The target is a bacterial protein containing a DUF2703 domain. Its binding site is made mostly of loops, with a stretch of strand and one face of a helix alongside. The binder is a 118-residue nanobody, numbered sequentially along the chain rather than by an antibody scheme.

Target sequence: MNVKILVLYNNSCPSFEEAMVRIKEVIQENNFSTELTTKLLTSDEEAEKWKFIGSPTILINDKDIDPVDSNVFRLDNCRVYIKEDGNISPIPSKAIIKNALLNN

Starting nanobody: EVQLVESGGGLVQPGGSLRLSCAASGFTFSEYYMSWVRQAPGKGLEWIGRIDTGGFTGYNPSLKSLVTISRDNSKNTLYLQMNSLRAEDTATYYCARMDKDDYFLDYWGQGTTVTVSS

Predicted structure:
């Protein structure tokens, strides 16, 4: 019954570690039962396979937590996350992560 | 009132260089991370990078070889140096203030347009 969380990332975007800290904080603060795994992508071929639009990409039960309409799948890109108020960040908010977990 | 005003955009030839400036007012500039973001016509937002209060930078790797972010806290000014520009770098370039704790861009300039064309 664990929710599967998969974090796809690259070696060069500076936000992966802080995103992981934030994901773990949300899990702990809300007592979610999860399987948290990570996958380093190393090629554009892998980016195309995983429909990776930038690092980090966070999948909960195989669904992106903040879907973006993009057909550009490329290893060397950093993700942009958008709050409901329109503010953006390369790291998802706790609210975005929590809502995605609650809706799965 | 927080204000961010970008300048230095315009037409540049492929292979050329351009330096954008962002004049900040209404807040203690030296206490905030700052960021550059761009948007090509018909495309989504692309994060370029950030610069922390101590001047250390982090970049989107797709742009790292093309750009350098710097700041001058005595002038409340953020800079984006762009080199070896290509047609695909045509975009509106935005300066934004970034909170150092949550990394959100809470105030934005109106943007300056860069066109890379022969």
């Amino acid at each position: 019954m664990n929710v599967k969380i998969l974090v796809l990332y690259n070696n060069s975007c500076p936000s992966f570690e802080e995103a992981m800290v934030r994901i773990k904080e949300v899990i702990q603060e809300n007592n979610f039962s999860t399987e948290l795994t990570t996958k380093l992508l190393t090629s554009d071929e892998e980016a195309e396979k995983w429909k990776f639009i930038g690092s980090p990409t966070i999948l909960i039960n195989d669904k992106d937590i903040d879907p973006v309409d993009s057909n550009v799948f490329r290893l060397d890109n950093c993700r942009v996350y958008i709050k409901e108020d329109g503010n953006i960040s390369p790291i998802p908010s706790k609210a975005i992560i929590k809502n995605a977990l609650l809706n799965n | 009132e927080v204000q961010l005003v970008e300048s230095g955009g315009g037409l540049v030839q492929p292979g050329g260089s351009l330096r954008l400036s962002c004049a900040a007012s209404g807040f203690t500039f030296s206490e905030y991370y700052m960021s550059w973001v761009r948007q090509a016509p018909g495309k989504g937002l692309e994060w370029i990078g950030r610069i922390d209060t101590g001047g250390f930078t982090g970049y989107n790797p797709s742009l790292k070889s093309l750009v350098t972010i710097s700041r001058d806290n005595s002038k409340n000014t953020l800079y984006l140096q762009m080199n070896s520009l290509r047609a695909e770098d045509t975009a509106t370039y935005y300066c934004a203030r970034m909170d150092k704790d949550d990394y959100f861009l809470d105030y934005w300039g109106q943007g300056t347009t860069v066109t890379v064309s022969s």

At the start, the nanobody's CDR3 lies along the target's N87 to S93 segment and reaches E18 and R22 on the helix. The framework contributes too: V37, L45 and W108 gather around target I88, while W47, N60 and P61 meet the loops carrying target P14 and C78.

All structures and effects described here are computed predictions, not measurements. Each mutant is compared with the parent, meaning the best design so far, and every substitution is in the nanobody.

## Mutant 1: Y59R

Y59R appears to impair predicted binding severely. In the parent, this CDR2 tyrosine only grazes target S12, P14 and C78, yet with arginine the nanobody cannot be placed reliably. Such light contacts do not explain so large a loss.

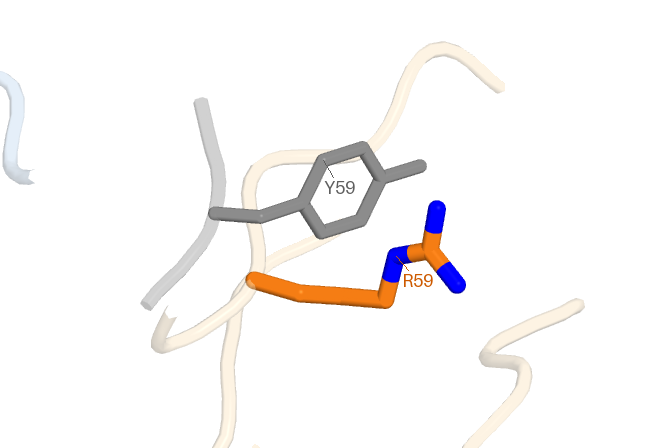
Y59R, with the old side chain in gray and the new in orange; target residues, blue in other close-ups, are too distant to be drawn. Throughout, dashed lines are the polar contacts of just the one model drawn; the description keeps to bonds found in a majority of the models.

## Mutant 2: D102W

With D102W, predicted affinity falls far below the parent's. D102, in CDR3, hydrogen-bonds to target R22 through its backbone, and the mutant has no convincing bound arrangement. Tryptophan has the same backbone atoms, so the trouble may be its bulk or the loss of a negative charge near the arginine.

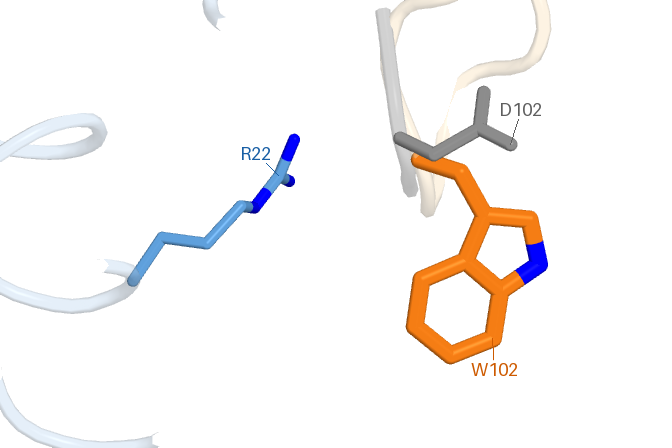
D102W laid onto the parent's pose, beside target R22.

## Mutant 3: R50Q

In silico, the R50Q mutant's affinity declines sharply. The CDR2 arginine rests against target P14, and with glutamine the complex becomes uncertain. A shorter, neutral side chain may support this part of the parent's binding surface less well.

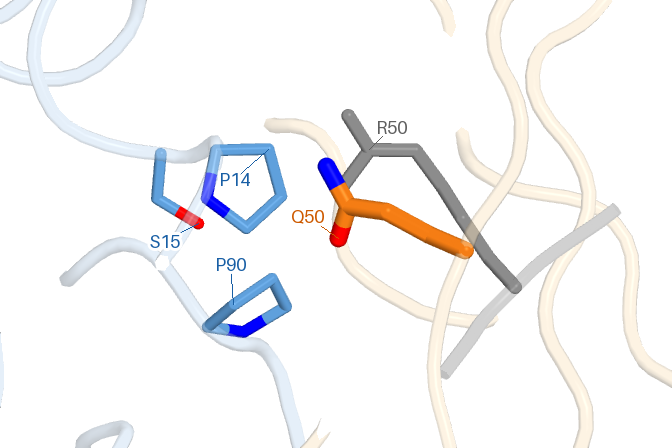
R50Q with target P14, S15 and P90.

## Mutant 4: F104N

F104N is predicted to be very detrimental to binding. F104, in CDR3, nestles among target K83, N87, I88, S89 and S93, whereas the mutant finds no dependable fit. Small, polar asparagine probably cannot replace the ring's broad packing surface.

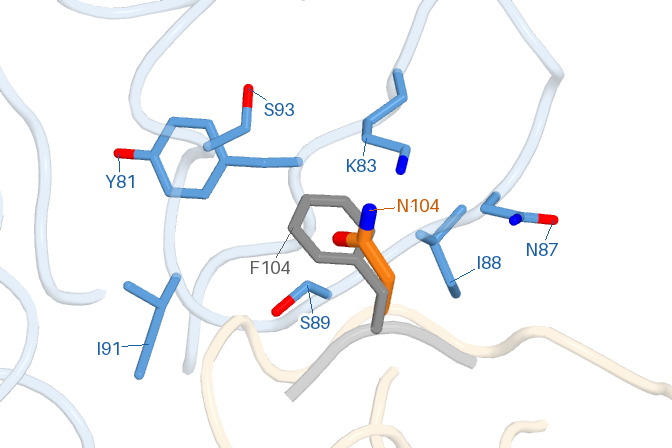
F104N laid onto the parent's pose, with target residues including K83, N87, I88 and S89.

## Mutant 5: Y103R

If Y103R is built into the nanobody, the target is expected to find it a much looser partner. The CDR3 tyrosine packs against target E18 and I91, and its backbone hydrogen-bonds to S89. Arginine could in principle pair with E18, but no reliable complex emerges, suggesting that aromatic packing matters more here than complementary charge.

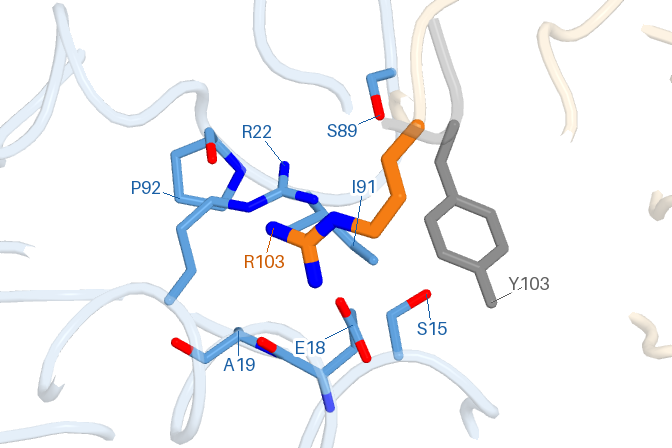
Y103R laid onto the parent's pose, near target E18, R22, S89 and I91.

## Mutant 6: F104M

F104M appears to weaken modelled binding greatly. The ring's contacts around target K83 and I88 give way to an ill-defined interface. Methionine is hydrophobic but flexible, so the site may need a flat, rigid shape as well as a greasy one.

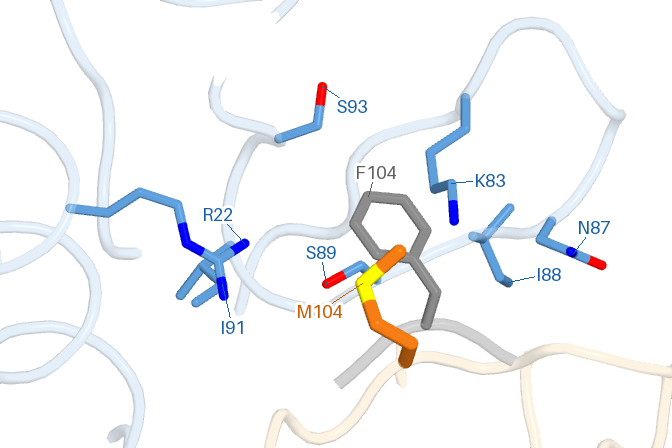
F104M among target K83, N87, I88, S89 and their neighbours.

## Mutant 7: F104D

F104D leaves predicted affinity greatly diminished. Where phenylalanine covers the target strand around I88, aspartate yields no trustworthy placement. It offers little packing surface, and burying its charge may cost more than nearby target K83 can repay.

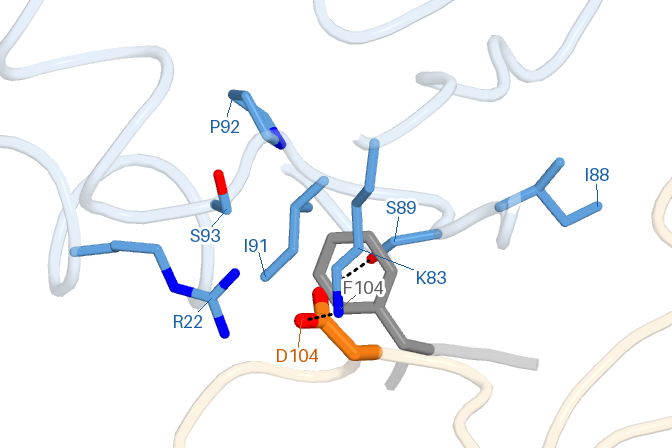
F104D with target residues including R22, K83, I88 and S89.

## Mutant 8: D106F

The D106F mutant's computed affinity drops steeply. This CDR3 aspartate just brushes target N87, but with phenylalanine the binding mode is unresolved. The contacts offer little explanation, though an effect on the loop's shape is possible.

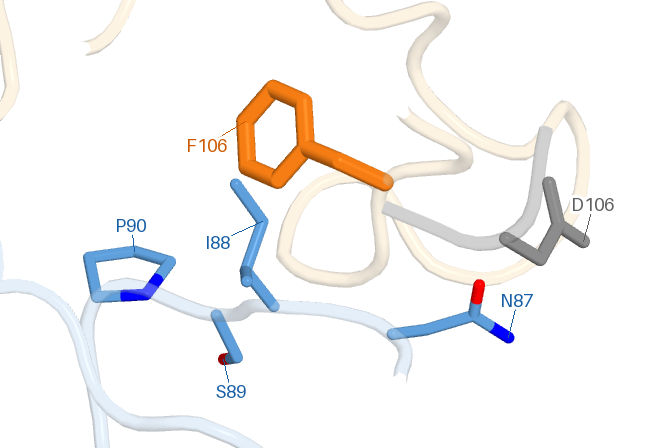
D106F beside target N87, I88, S89 and P90.

## Mutant 9: Y103V

Y103V is likely, on the prediction, to be highly detrimental to binding. Tyrosine spans target E18 and I91, while the valine mutant has no clear docking position. A short, branched side chain presumably lacks the reach.

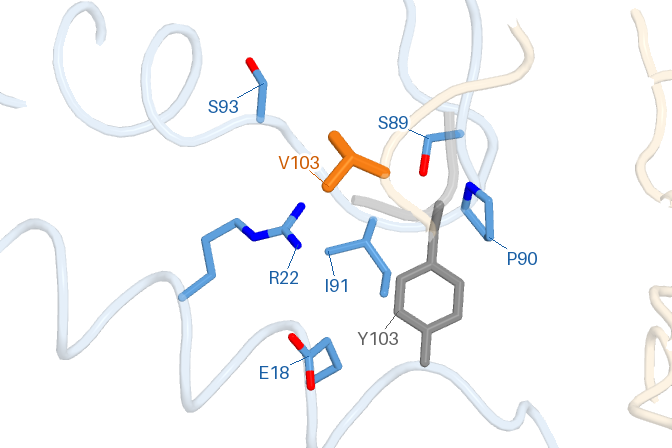
Y103V laid onto the parent's pose, near target E18, S89 and I91.

## Mutant 10: F104L

With F104L, the nanobody is predicted to be a far looser partner. The parent's packing from target K83 to S93 has no reliable counterpart in the mutant. As with methionine, hydrophobicity alone seems a poor substitute for the phenyl ring.

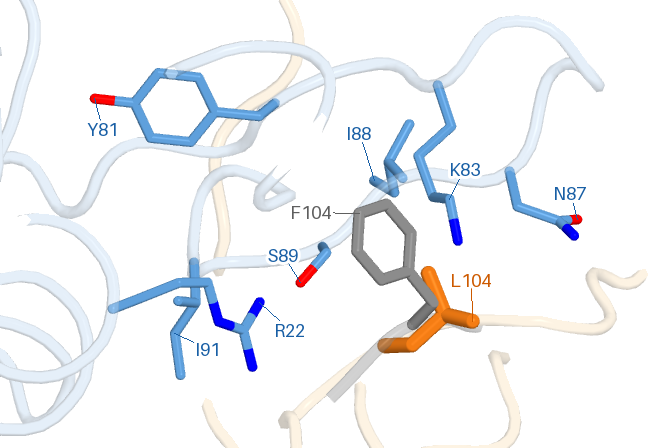
F104L with target residues including Y81, K83, N87 and I88.

## Mutant 11: F56T

F56T appears to improve predicted binding greatly. Neither phenylalanine nor threonine at this CDR2 position keeps up contact with the target, and the gains come elsewhere. Nanobody E46 forms a salt bridge with target R74, P61 packs against target N77, and F104 extends to target P92.

The effect therefore looks indirect. A small polar residue may suit CDR2 better than a bulky hydrophobic one, letting the binding face settle, though the contacts do not establish a mechanism. F56T is carried forward in the new parent.

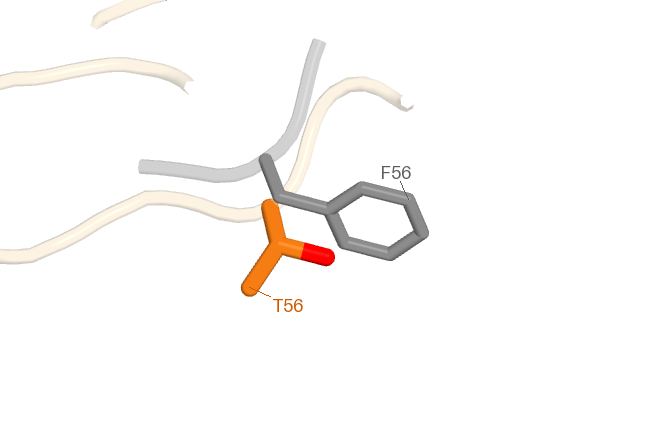
F56T, with no target residue near enough to be drawn.

## Mutant 12: Y103T

With Y103T, predicted affinity is far lower than the new parent's. Here the tyrosine leans on target I91 and keeps its backbone hydrogen bond to S89, while threonine leaves the complex in doubt. Like valine, it is probably too short to fill the space.

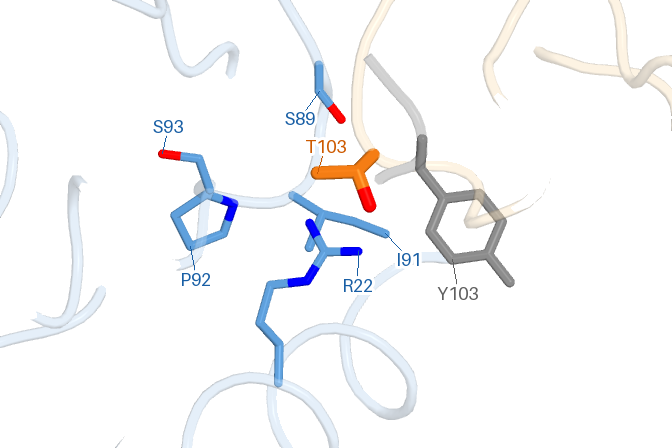
Y103T laid onto the parent's pose, near target R22, S89 and I91.

## Mutant 13: F104S

In silico, the F104S mutant's affinity declines relative to the parent. Serine still touches target K83 but gives up N87, I88, S89, P92 and S93. That shrunken footprint supports the idea that phenylalanine's value lies in the surface it covers.

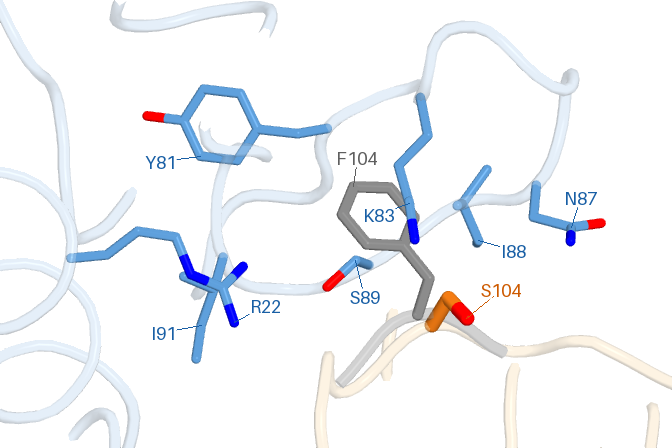
F104S among target K83, N87, I88, S89 and their neighbours.

## Mutant 14: G58A

G58A is expected to be strongly detrimental to binding. The CDR2 glycine makes only glancing contact with target P14, yet one added methyl group leaves no credible bound structure. There may be no room for a side chain, or the backbone may need a conformation that favors glycine.

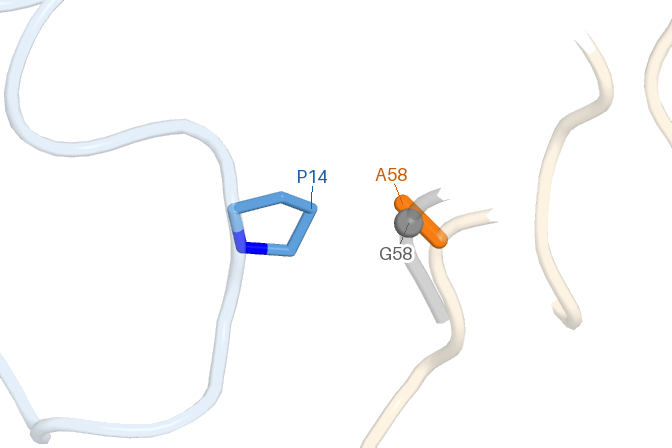
G58A beside target P14.

## Mutant 15: Y103W

If Y103W is introduced, the target is predicted to find the nanobody a tighter partner. Tryptophan keeps the backbone hydrogen bond to target S89 and the packing against I91, and adds contacts with P14, S15, E18 and P90. Its larger ring system seems to bridge the target's helix and the P90 loop better than tyrosine does.

Nanobody R50 loses its contact with target P14, apparently an affordable trade. Y103W joins F56T in the parent.

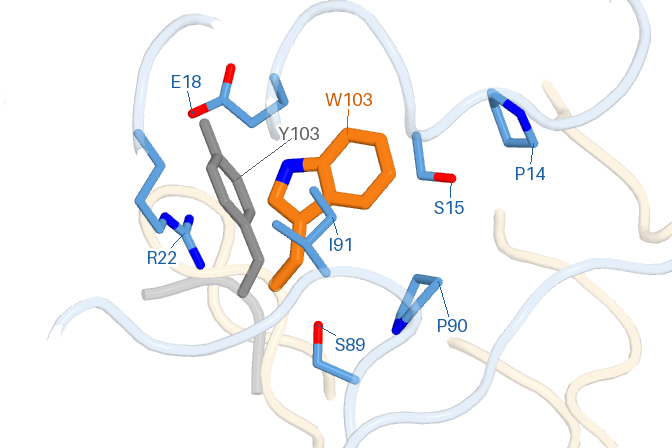
Y103W with target P14, S15, E18, R22, S89, P90 and I91.

## Mutant 16: F104L

On this parent, F104L appears to impair predicted binding. Leucine holds on to target K83 and N87 but loses I88, S89, P92 and S93. The penalty is milder than in the starting design, perhaps because the rest of the interface now compensates better.

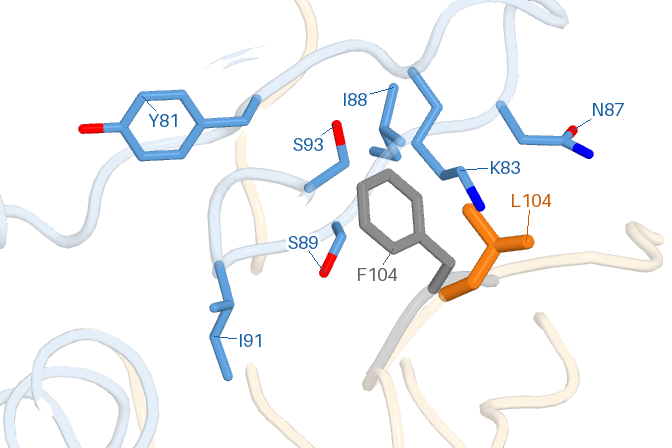
F104L near target K83, N87, I88, S89 and S93.

## Mutant 17: F104H

F104H leaves computed affinity far below the parent's. Histidine, like leucine, retains only target K83 and N87, and nanobody P61 also loses its contact with target N77. Being flat and aromatic is apparently not enough when the ring is smaller and more polar.

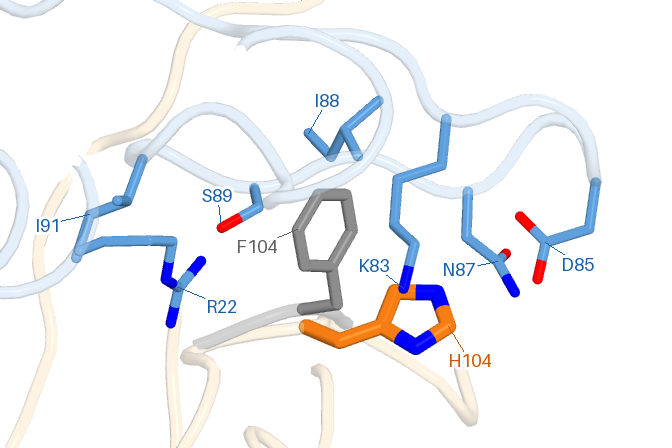
F104H with target residues including K83, D85, N87 and I88.

## What the target wants

The best design is F56T+Y103W, which has a confidently modelled interface and is predicted to bind far better than the start.

Final nanobody: EVQLVESGGGLVQPGGSLRLSCAASGFTFSEYYMSWVRQAPGKGLEWIGRIDTGGTTGYNPSLKSLVTISRDNSKNTLYLQMNSLRAEDTATYYCARMDKDDWFLDYWGQGTTVTVSS

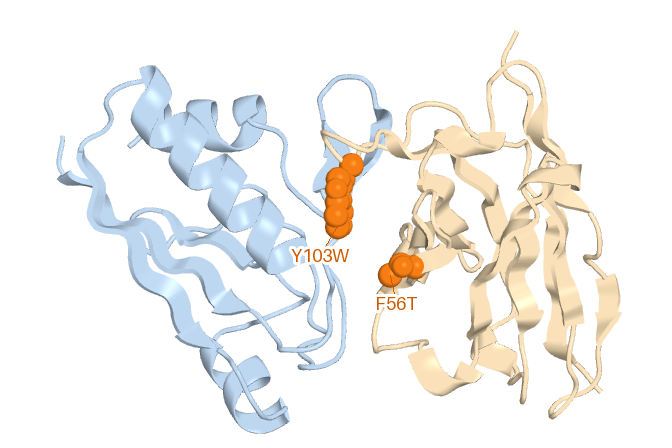
The final complex, with the target in pale blue, the nanobody in pale orange and the side chains of T56 and W103 as orange spheres.

The predictions favor a pair of large aromatic residues in CDR3. Tryptophan is the best residue tried at 103, where it reaches from the target's helix to P90 and I91. Phenylalanine at 104 covers the neighbouring strand and beats every replacement tried. Backbone hydrogen bonds secure the loop, linking nanobody D101 and D102 to target R22, W103 to target S89, and L105 to target I88.

The framework supplies much of the remaining interface, although no mutant tests it. Hydrophobic V37, L45 and W108 surround target I88, and W47 covers target P14, C78 and P90. Nanobody N60, P61 and S62 engage the target's D76 to C78 loop, and E46 pairs with target R74.

In CDR2, the predictions favor threonine over phenylalanine at 56, along with keeping R50, G58 and Y59. In CDR3, they argue against short or charged side chains at 103, aliphatic or polar ones at 104, and bulky aromatics in place of D102 or D106. They also caution against treating light contact as freedom to mutate, since positions 56, 58, 59 and 106 touch the target little or not at all, yet each strongly affects predicted binding.